# Fitting a Minibinder to the RNase P Protein

Let's begin with the surface that the binder covered: an exposed stretch of β-sheet, bordered by helices and loops rich in lysine and arginine. It belongs to our target, the protein component of ribonuclease P from Buchnera aphidicola.

Target sequence: MYYVFLKKMKLLTSLHFKYVFNQANKVQCKELIILERKNFLMFSRLGISISKKKIKNSCKRNKIKRVIRESFRLVHKKLINSDFVVVVNTCSLSIDSKLLAKKLGELWVYYYQ

Starting minibinder, 74 residues: EDFMEKDYEELSNSEKALLFEVGLIYGKQYVEEKGSDVTLEEVIEYLRENFEQGEKFAEVFEEDDEFEDYLFSQ

Folding the sequences together gives this model.
Amino acid sequence: MYYVFLKKMKLLTSLHFKYVFNQANKVQCKELIILERKNFLMFSRLGISISKKKIKNSCKRNKIKRVIRESFRLVHKKLINSDFVVVVNTCSLSIDSKLLAKKLGELWVYYYQ
Amino acid sequence: EDFMEKDYEELSNSEKALLFEVGLIYGKQYVEEKGSDVTLEEVIEYLRENFEQGEKFAEVFEEDDEFEDYLFSQ
């Protein structure tokens, strides 16, 4: 009844959403992908995804997240008003925070307004 | 903050679309690494076990009947 209708509406929304909004842009380097979808807000938003299998140490994952958040915070006012997800493709255990921040900065430029 | 940390039922449709795209990236990488004969269930289990958002990947793919088509297409 109402619950079944809502469930059906969610499924139809998912299919419609995929066909209508399946136009996420991306920029990448070897280590990182930044996905972008236009939002209808007056500001940009950030999400982060990291593989636990490739980066098993939670402290290292949190350090990487911190670097990503800082890079976004420094540039967010320059970015187009979109939702961004930073996807960590692979992470050598030797990549340092300064190199990561540099690569992020270079990728963010593609999304400047 | 990080909208990828929100519970699945709190995500907007736009946020779910990004979650879907991330899951496709990871899923396609897994399929490429394993070659043919990877099933949809194996990909979903891989995603569930190997990412902080793993349960959310599983949920969004279970909502979308056509994820398999996108996962195994060019």

Every structure and outcome here was computed, and none was measured. At each step, a script made one or two swaps in the best binder so far, the current lead, and the variant was compared with that lead.

## 1. Asn50Asp

We started in the binder's second helix, where Asn50 lay against the target's Lys53 and made a backbone-to-backbone hydrogen bond with its Lys52. Due to Asn50Asp, the predicted interaction was severely undermined.

No reliable bound arrangement emerged. You might have expected an acid to suit two lysines, and the contacts did not explain why it failed. The starting design remained the lead.

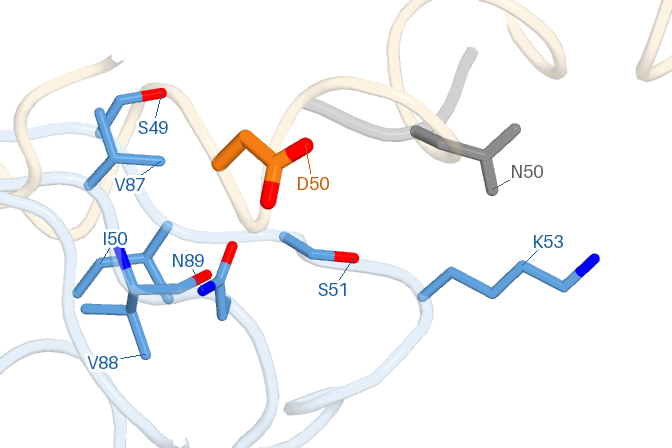
Asn50Asp laid onto the earlier pose near the target's Ser51 and Lys53, with the old side chain gray, the new one orange and target residues blue. In every panel, a dashed line is a polar contact in that particular model; some don't hold up in repeat predictions, and the text doesn't count them.

## 2. Asn13Phe and Asp65Ala

Neither Asn13, in the binder's first helix, nor Asp65, in its fourth, had a steady partner on the target. Next to the current lead, the double variant was predicted to bind worse.

Phe13 reached the target's Leu15, while Ala65 made no lasting contact. Elsewhere, contacts came and went, with the binder's Phe3 and Met4 each losing a partner on the sheet. That loosening may have outweighed the gains, and both swaps were dropped.

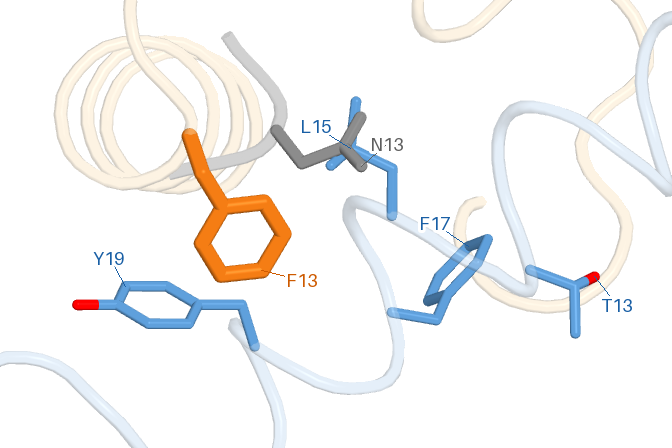
Asn13Phe near the target's Leu15, Phe17 and Tyr19.

## 3. Leu18Met

Leu18, in the binder's first helix, rested on the target's Arg37, Asp83 and Val85. The sequence containing Leu18Met was predicted to bind more tightly.

Methionine kept Arg37 and Val85, gave up Asp83, and reached Leu35 and Glu36. Its longer, unbranched side chain probably spread more easily across the sheet. This variant became the current lead.

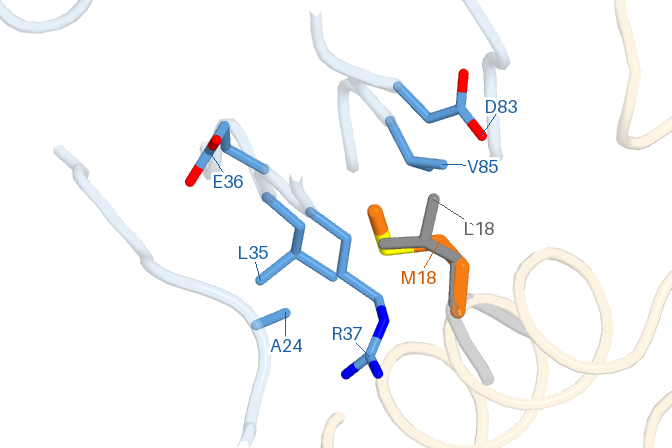
Leu18Met among the target's Leu35, Glu36, Arg37 and Val85.

## 4. Tyr26His and Asn50Asp

The first helix's Tyr26 hydrogen-bonded to the target's Ser49, including its backbone, and leaned on Val87. Asn50 sat by the target's Lys52 and Lys53. With both swapped, the modelled interaction was badly weakened.

The variant found no dependable pose and was discarded. Asp50 alone had already done that, so we learned little about histidine.

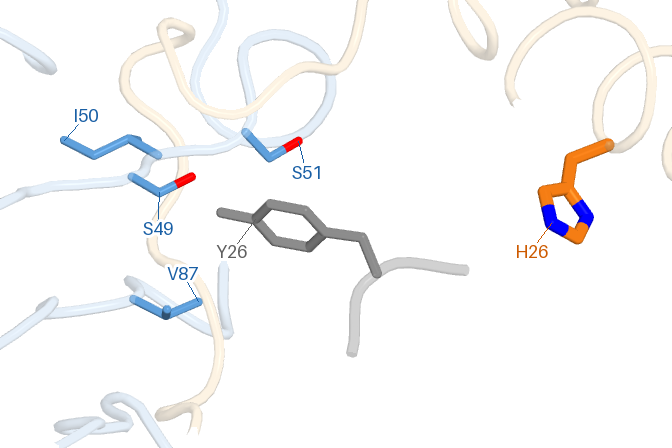
Tyr26His laid onto the earlier pose beside the target's Ser49 and Val87.

## 5. Asn50Asp and Tyr70Leu

Asn50 still adjoined the target's lysine loop, while Tyr70, in the binder's fourth helix, had no consistent contact. Compared with the current lead, this variant was expected to bind far worse.

Again the complex was uncertain. Asp50 was the likely cause, masking any effect of leucine, and neither swap was kept.

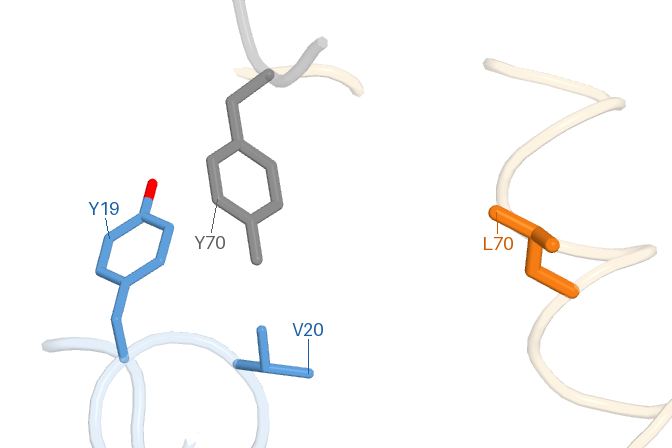
Tyr70Leu laid onto the earlier pose near the target's Tyr19 and Val20.

## 6. Glu1Ser and Glu52Asp

At the binder's tip, Glu1 grazed the target's Leu46. Glu52, in a loop, lay along the target's Lys52 and formed salt bridges with its Arg61 and Lys65. The sequence containing both swaps bound with essentially unchanged predicted tightness.

Ser1 still grazed Leu46, and Asp52 paired with Lys52 and Lys65. With several basic partners nearby, a shorter acid could apparently serve too. The lead stayed as it was.

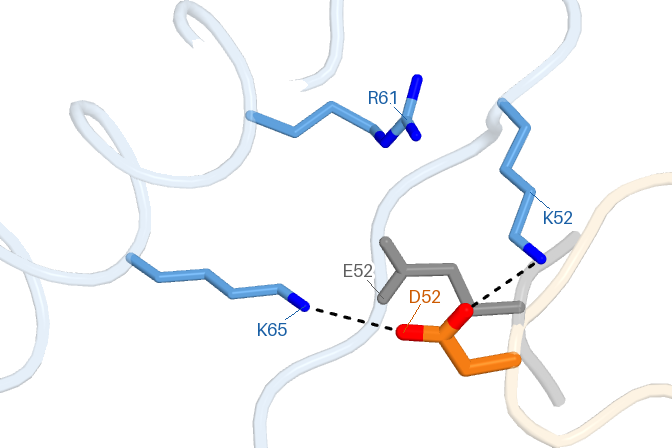
Glu52Asp with the target's Lys52, Arg61 and Lys65.

## 7. Ala17Tyr and Gln53Met

Ala17, in the binder's first helix, only brushed the target's Arg37. Its loop residue Gln53 hydrogen-bonded to the target's Ser49 and Ile48 backbone. Due to these swaps, the computed interaction was greatly weakened.

Tyr17 reached the target's Leu15, Lys18 and Arg37. Met53 stayed against Ser49 but lost the hydrogen bonds. Leaving a strand edge without its polar partner could have been costly, though the bulky tyrosine may also have contributed. Both were dropped.

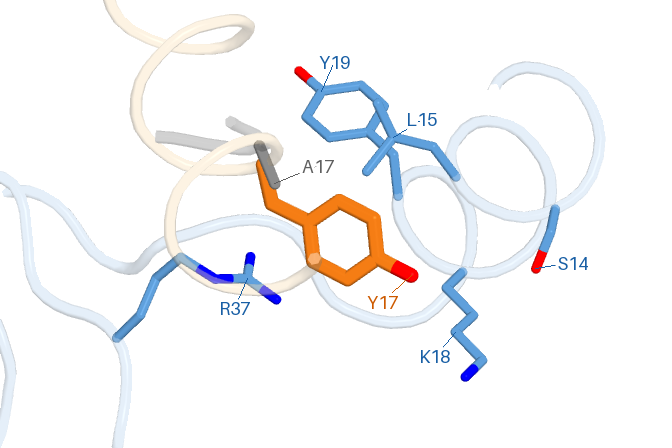
Ala17Tyr near the target's Leu15, Lys18 and Arg37.

## 8. Leu11Met and Tyr26His

Leu11 occupied a binder loop with no steady target contact, while Tyr26 engaged the target's Ser49 and Val87. Next to the current lead, this pair was predicted to bind better.

Met11 found no partner either. His26 kept a hydrogen bond to Ser49 but let go of its backbone and of Val87. Meanwhile, the binder's Glu33 gained a salt bridge with the target's Lys54 and Phe51 met its Ile50, although Glu52 lost contacts. Perhaps the smaller ring let this region settle differently, but neither swap was tested alone. Both entered the new lead.

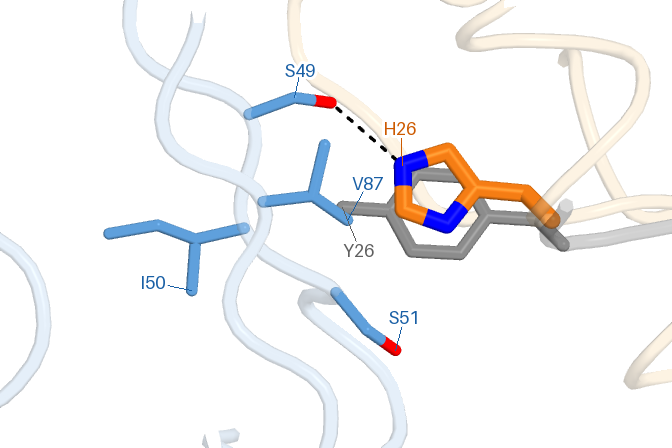
Tyr26His beside the target's Ser49, Ile50 and Val87.

## 9. Val60Tyr and Asp64Leu

In this lead, Val60 of the third helix touched the target's Phe17, and the loop residue Asp64 hydrogen-bonded to the target's Ser14. The sequence containing both swaps bound more loosely in the prediction.

Tyr60 merely skimmed the target's His16, while Leu64 took over Phe17. The pair thus gave up a hydrogen bond for little new packing, a plausible reason for the loss. We kept the lead.

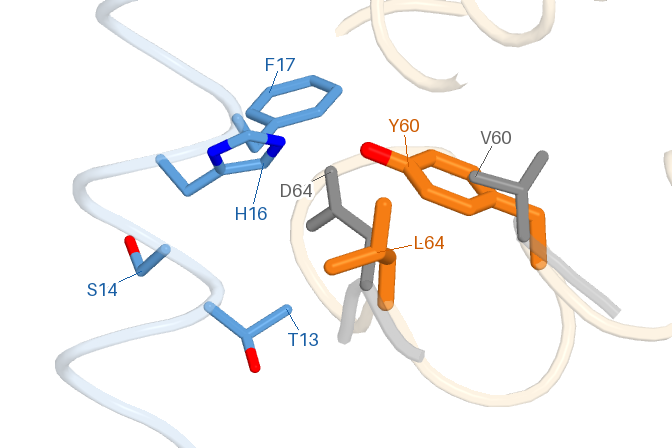
Val60Tyr and Asp64Leu near the target's Ser14, His16 and Phe17.

## 10. Val60Ala and Tyr70Leu

Val60 rested on the target's Phe17, and Tyr70 lightly touched its Lys18. With these swaps, the modelled interaction was largely undisturbed.

Neither new side chain held a contact, although the binder's Glu66 now met Lys18. The old contacts apparently contributed little, and the lead was unchanged.

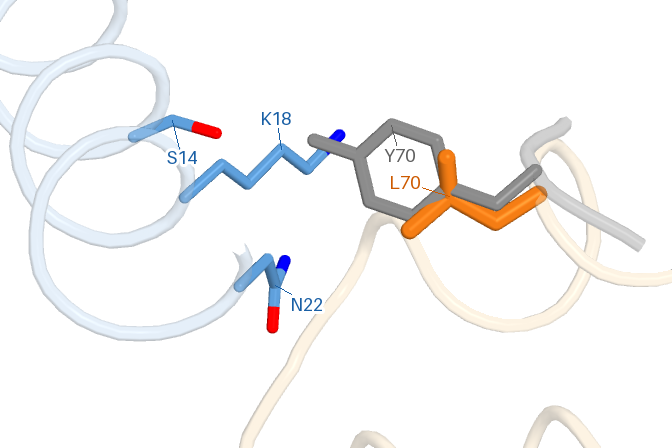
Tyr70Leu near the target's Ser14, Lys18 and Asn22.

## 11. Glu66Asp and Tyr70Glu

In the lead's fourth helix, Glu66 had no regular partner and Tyr70 just reached the target's Lys18. The double variant was predicted to bind about as well as the current lead.

Both new acids formed salt bridges with Lys18. Why no gain? Exposed ion pairs compete with water, and these may have only broken even. Neither swap went forward.

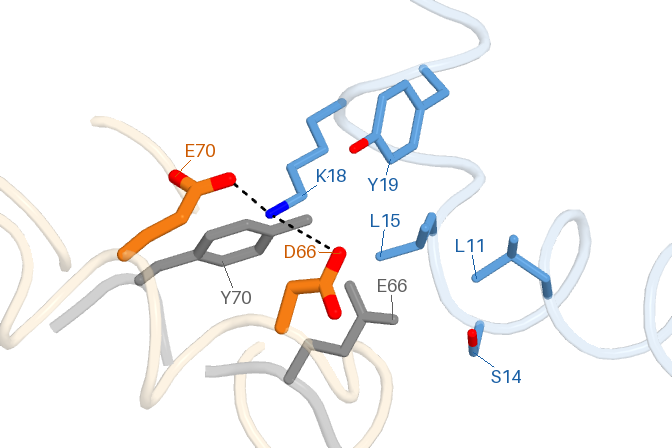
Glu66Asp and Tyr70Glu around the target's Lys18.

## 12. Asp2Glu and Ser14Asp

Asp2, in the binder's opening loop, lay on the target's Gly47 and hydrogen-bonded to its Ile48 backbone. Ser14, in the first helix, made glancing contact with the target's Arg37. The sequence containing both swaps was computed to bind more tightly.

Glu2 lost those contacts and only brushed Leu46, but Asp14 formed salt bridges with both the target's Lys18 and Arg37. Among other shifts, the binder's Glu21 and Leu24 met the target's Tyr19, and Glu1 paired with its Arg69. An acid linking two basic residues seemed the likelier source of the gain. This became the current lead.

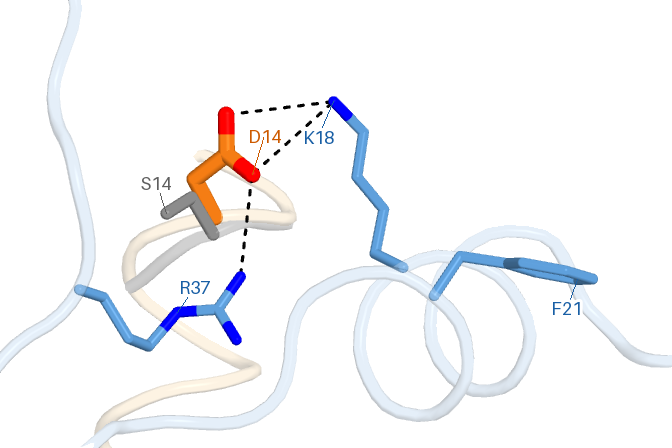
Ser14Asp with the target's Lys18, Phe21 and Arg37.

## 13. Asn13Glu

Next door, the binder's Asn13 now hydrogen-bonded to the target's Ser14. Asn13Glu left the predicted interaction much as it was.

Glutamate preserved that bond and lay against the target's Ser14 and Lys18 without forming a salt bridge. It seemed to do the same job, so Asn13 stayed.

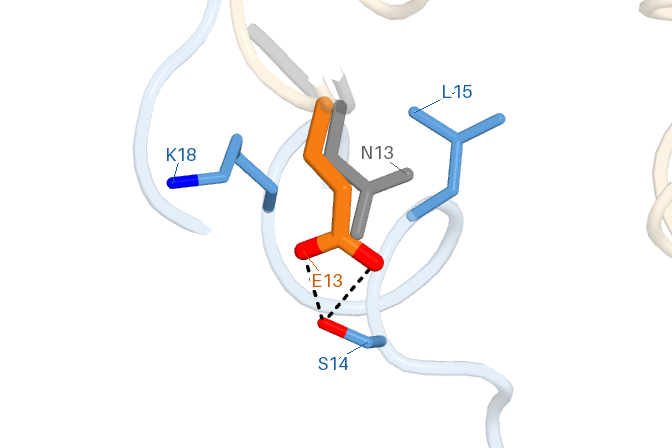
Asn13Glu beside the target's Ser14, Leu15 and Lys18.

## 14. Val22Tyr

Val22, in the binder's first helix, sat against Val85 on the target's sheet. Next to the current lead, the Val22Tyr variant was predicted to bind much worse.

No credible complex was found. Where helix met sheet so closely, there was probably no room for an aromatic ring. Valine remained.

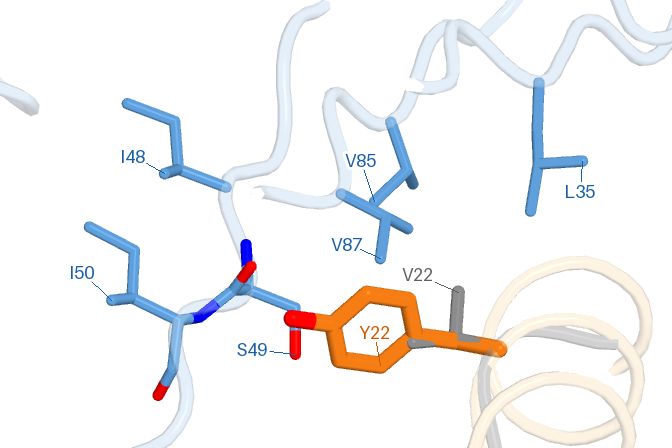
Val22Tyr laid onto the earlier pose near the target's Leu35, Val85 and Val87.

## 15. Asn50Asp

In the current lead, Asn50 still bonded to the target's Lys52 backbone and touched its Lys53. The sequence containing Asn50Asp was expected to bind far more loosely.

As with every Asp50 variant, the pose was unreliable. Aspartate can make the same backbone bond, so the cause may have lain in the binder's own shape, perhaps through repulsion from its many other acids. The swap was rejected.

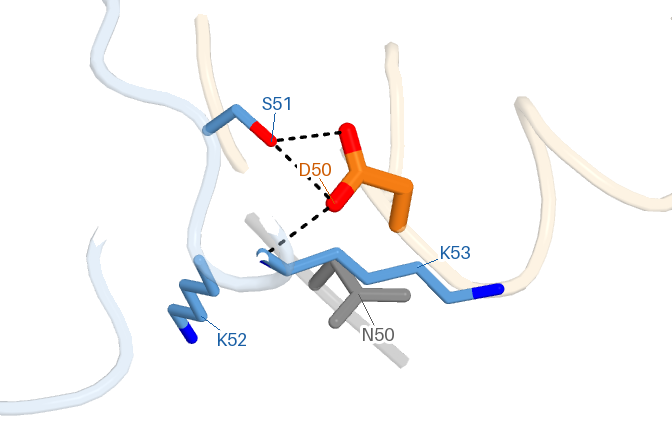
Asn50Asp near the target's Ser51, Lys52 and Lys53.

## 16. Glu2Asp

The binder's Glu2 only grazed the target's Leu46, and this swap restored the original residue. The modelled interaction was essentially undisturbed.

Asp2 regained the target's Gly47 and Ile48 backbone, while the binder's Glu1 lost its bridge to Arg69. Since either acid served here, Ser14Asp most likely accounted for the gain in step 12. The lead kept Glu2.

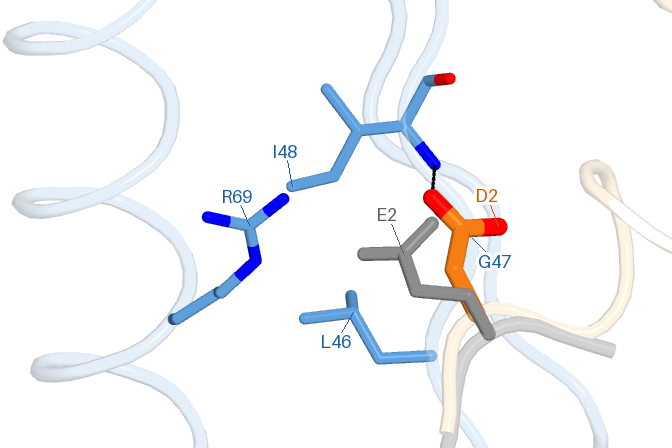
Glu2Asp near the target's Leu46, Gly47, Ile48 and Arg69.

## What this target wanted

The best design came from step 12 and carried Asp2Glu, Leu11Met, Ser14Asp, Leu18Met and Tyr26His. Its interface was confidently modelled, and it was predicted to bind far better than the start.

Final sequence: EEFMEKDYEEMSNDEKAMLFEVGLIHGKQYVEEKGSDVTLEEVIEYLRENFEQGEKFAEVFEEDDEFEDYLFSQ

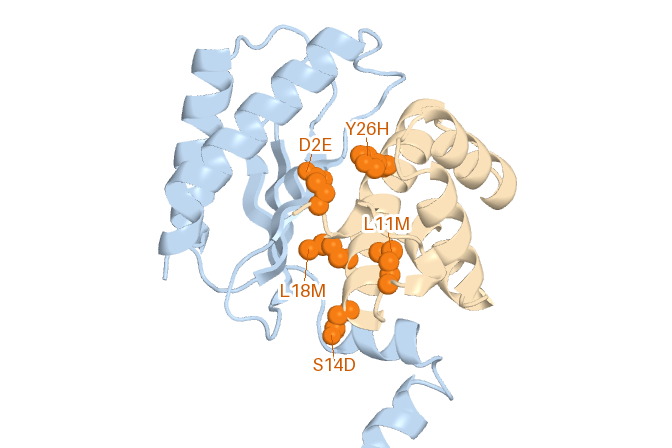
The final complex, with the target pale blue, the binder pale orange and the changed side chains as orange spheres.

So what should you take away? The predictions favored a nonpolar core over the target's Ile33, Leu35, Val85 and Val87, supplied by the binder's Phe3, Met18, Val22 and Ile25. Position 18 preferred flexible methionine to leucine, while position 22 suited compact valine over tyrosine.

Along the target's Ile48 and Ser49, they favored hydrogen-bonding side chains: glutamine at binder position 53 and histidine at 26, although both were judged only in paired swaps. Around the rim, they favored well-placed acids, especially the binder's Asp14 between the target's Lys18 and Arg37, with Glu15, Glu33 and Glu52 meeting the target's Arg45, Lys54 and Lys65.

Negative charge alone was not enough, since extra salt bridges from the fourth helix brought no predicted gain. The changes to avoid were aspartate in place of the binder's Asn50, a bulky ring at 22 and, more tentatively, nonpolar replacements for the hydrogen-bonding Gln53 and Asp64.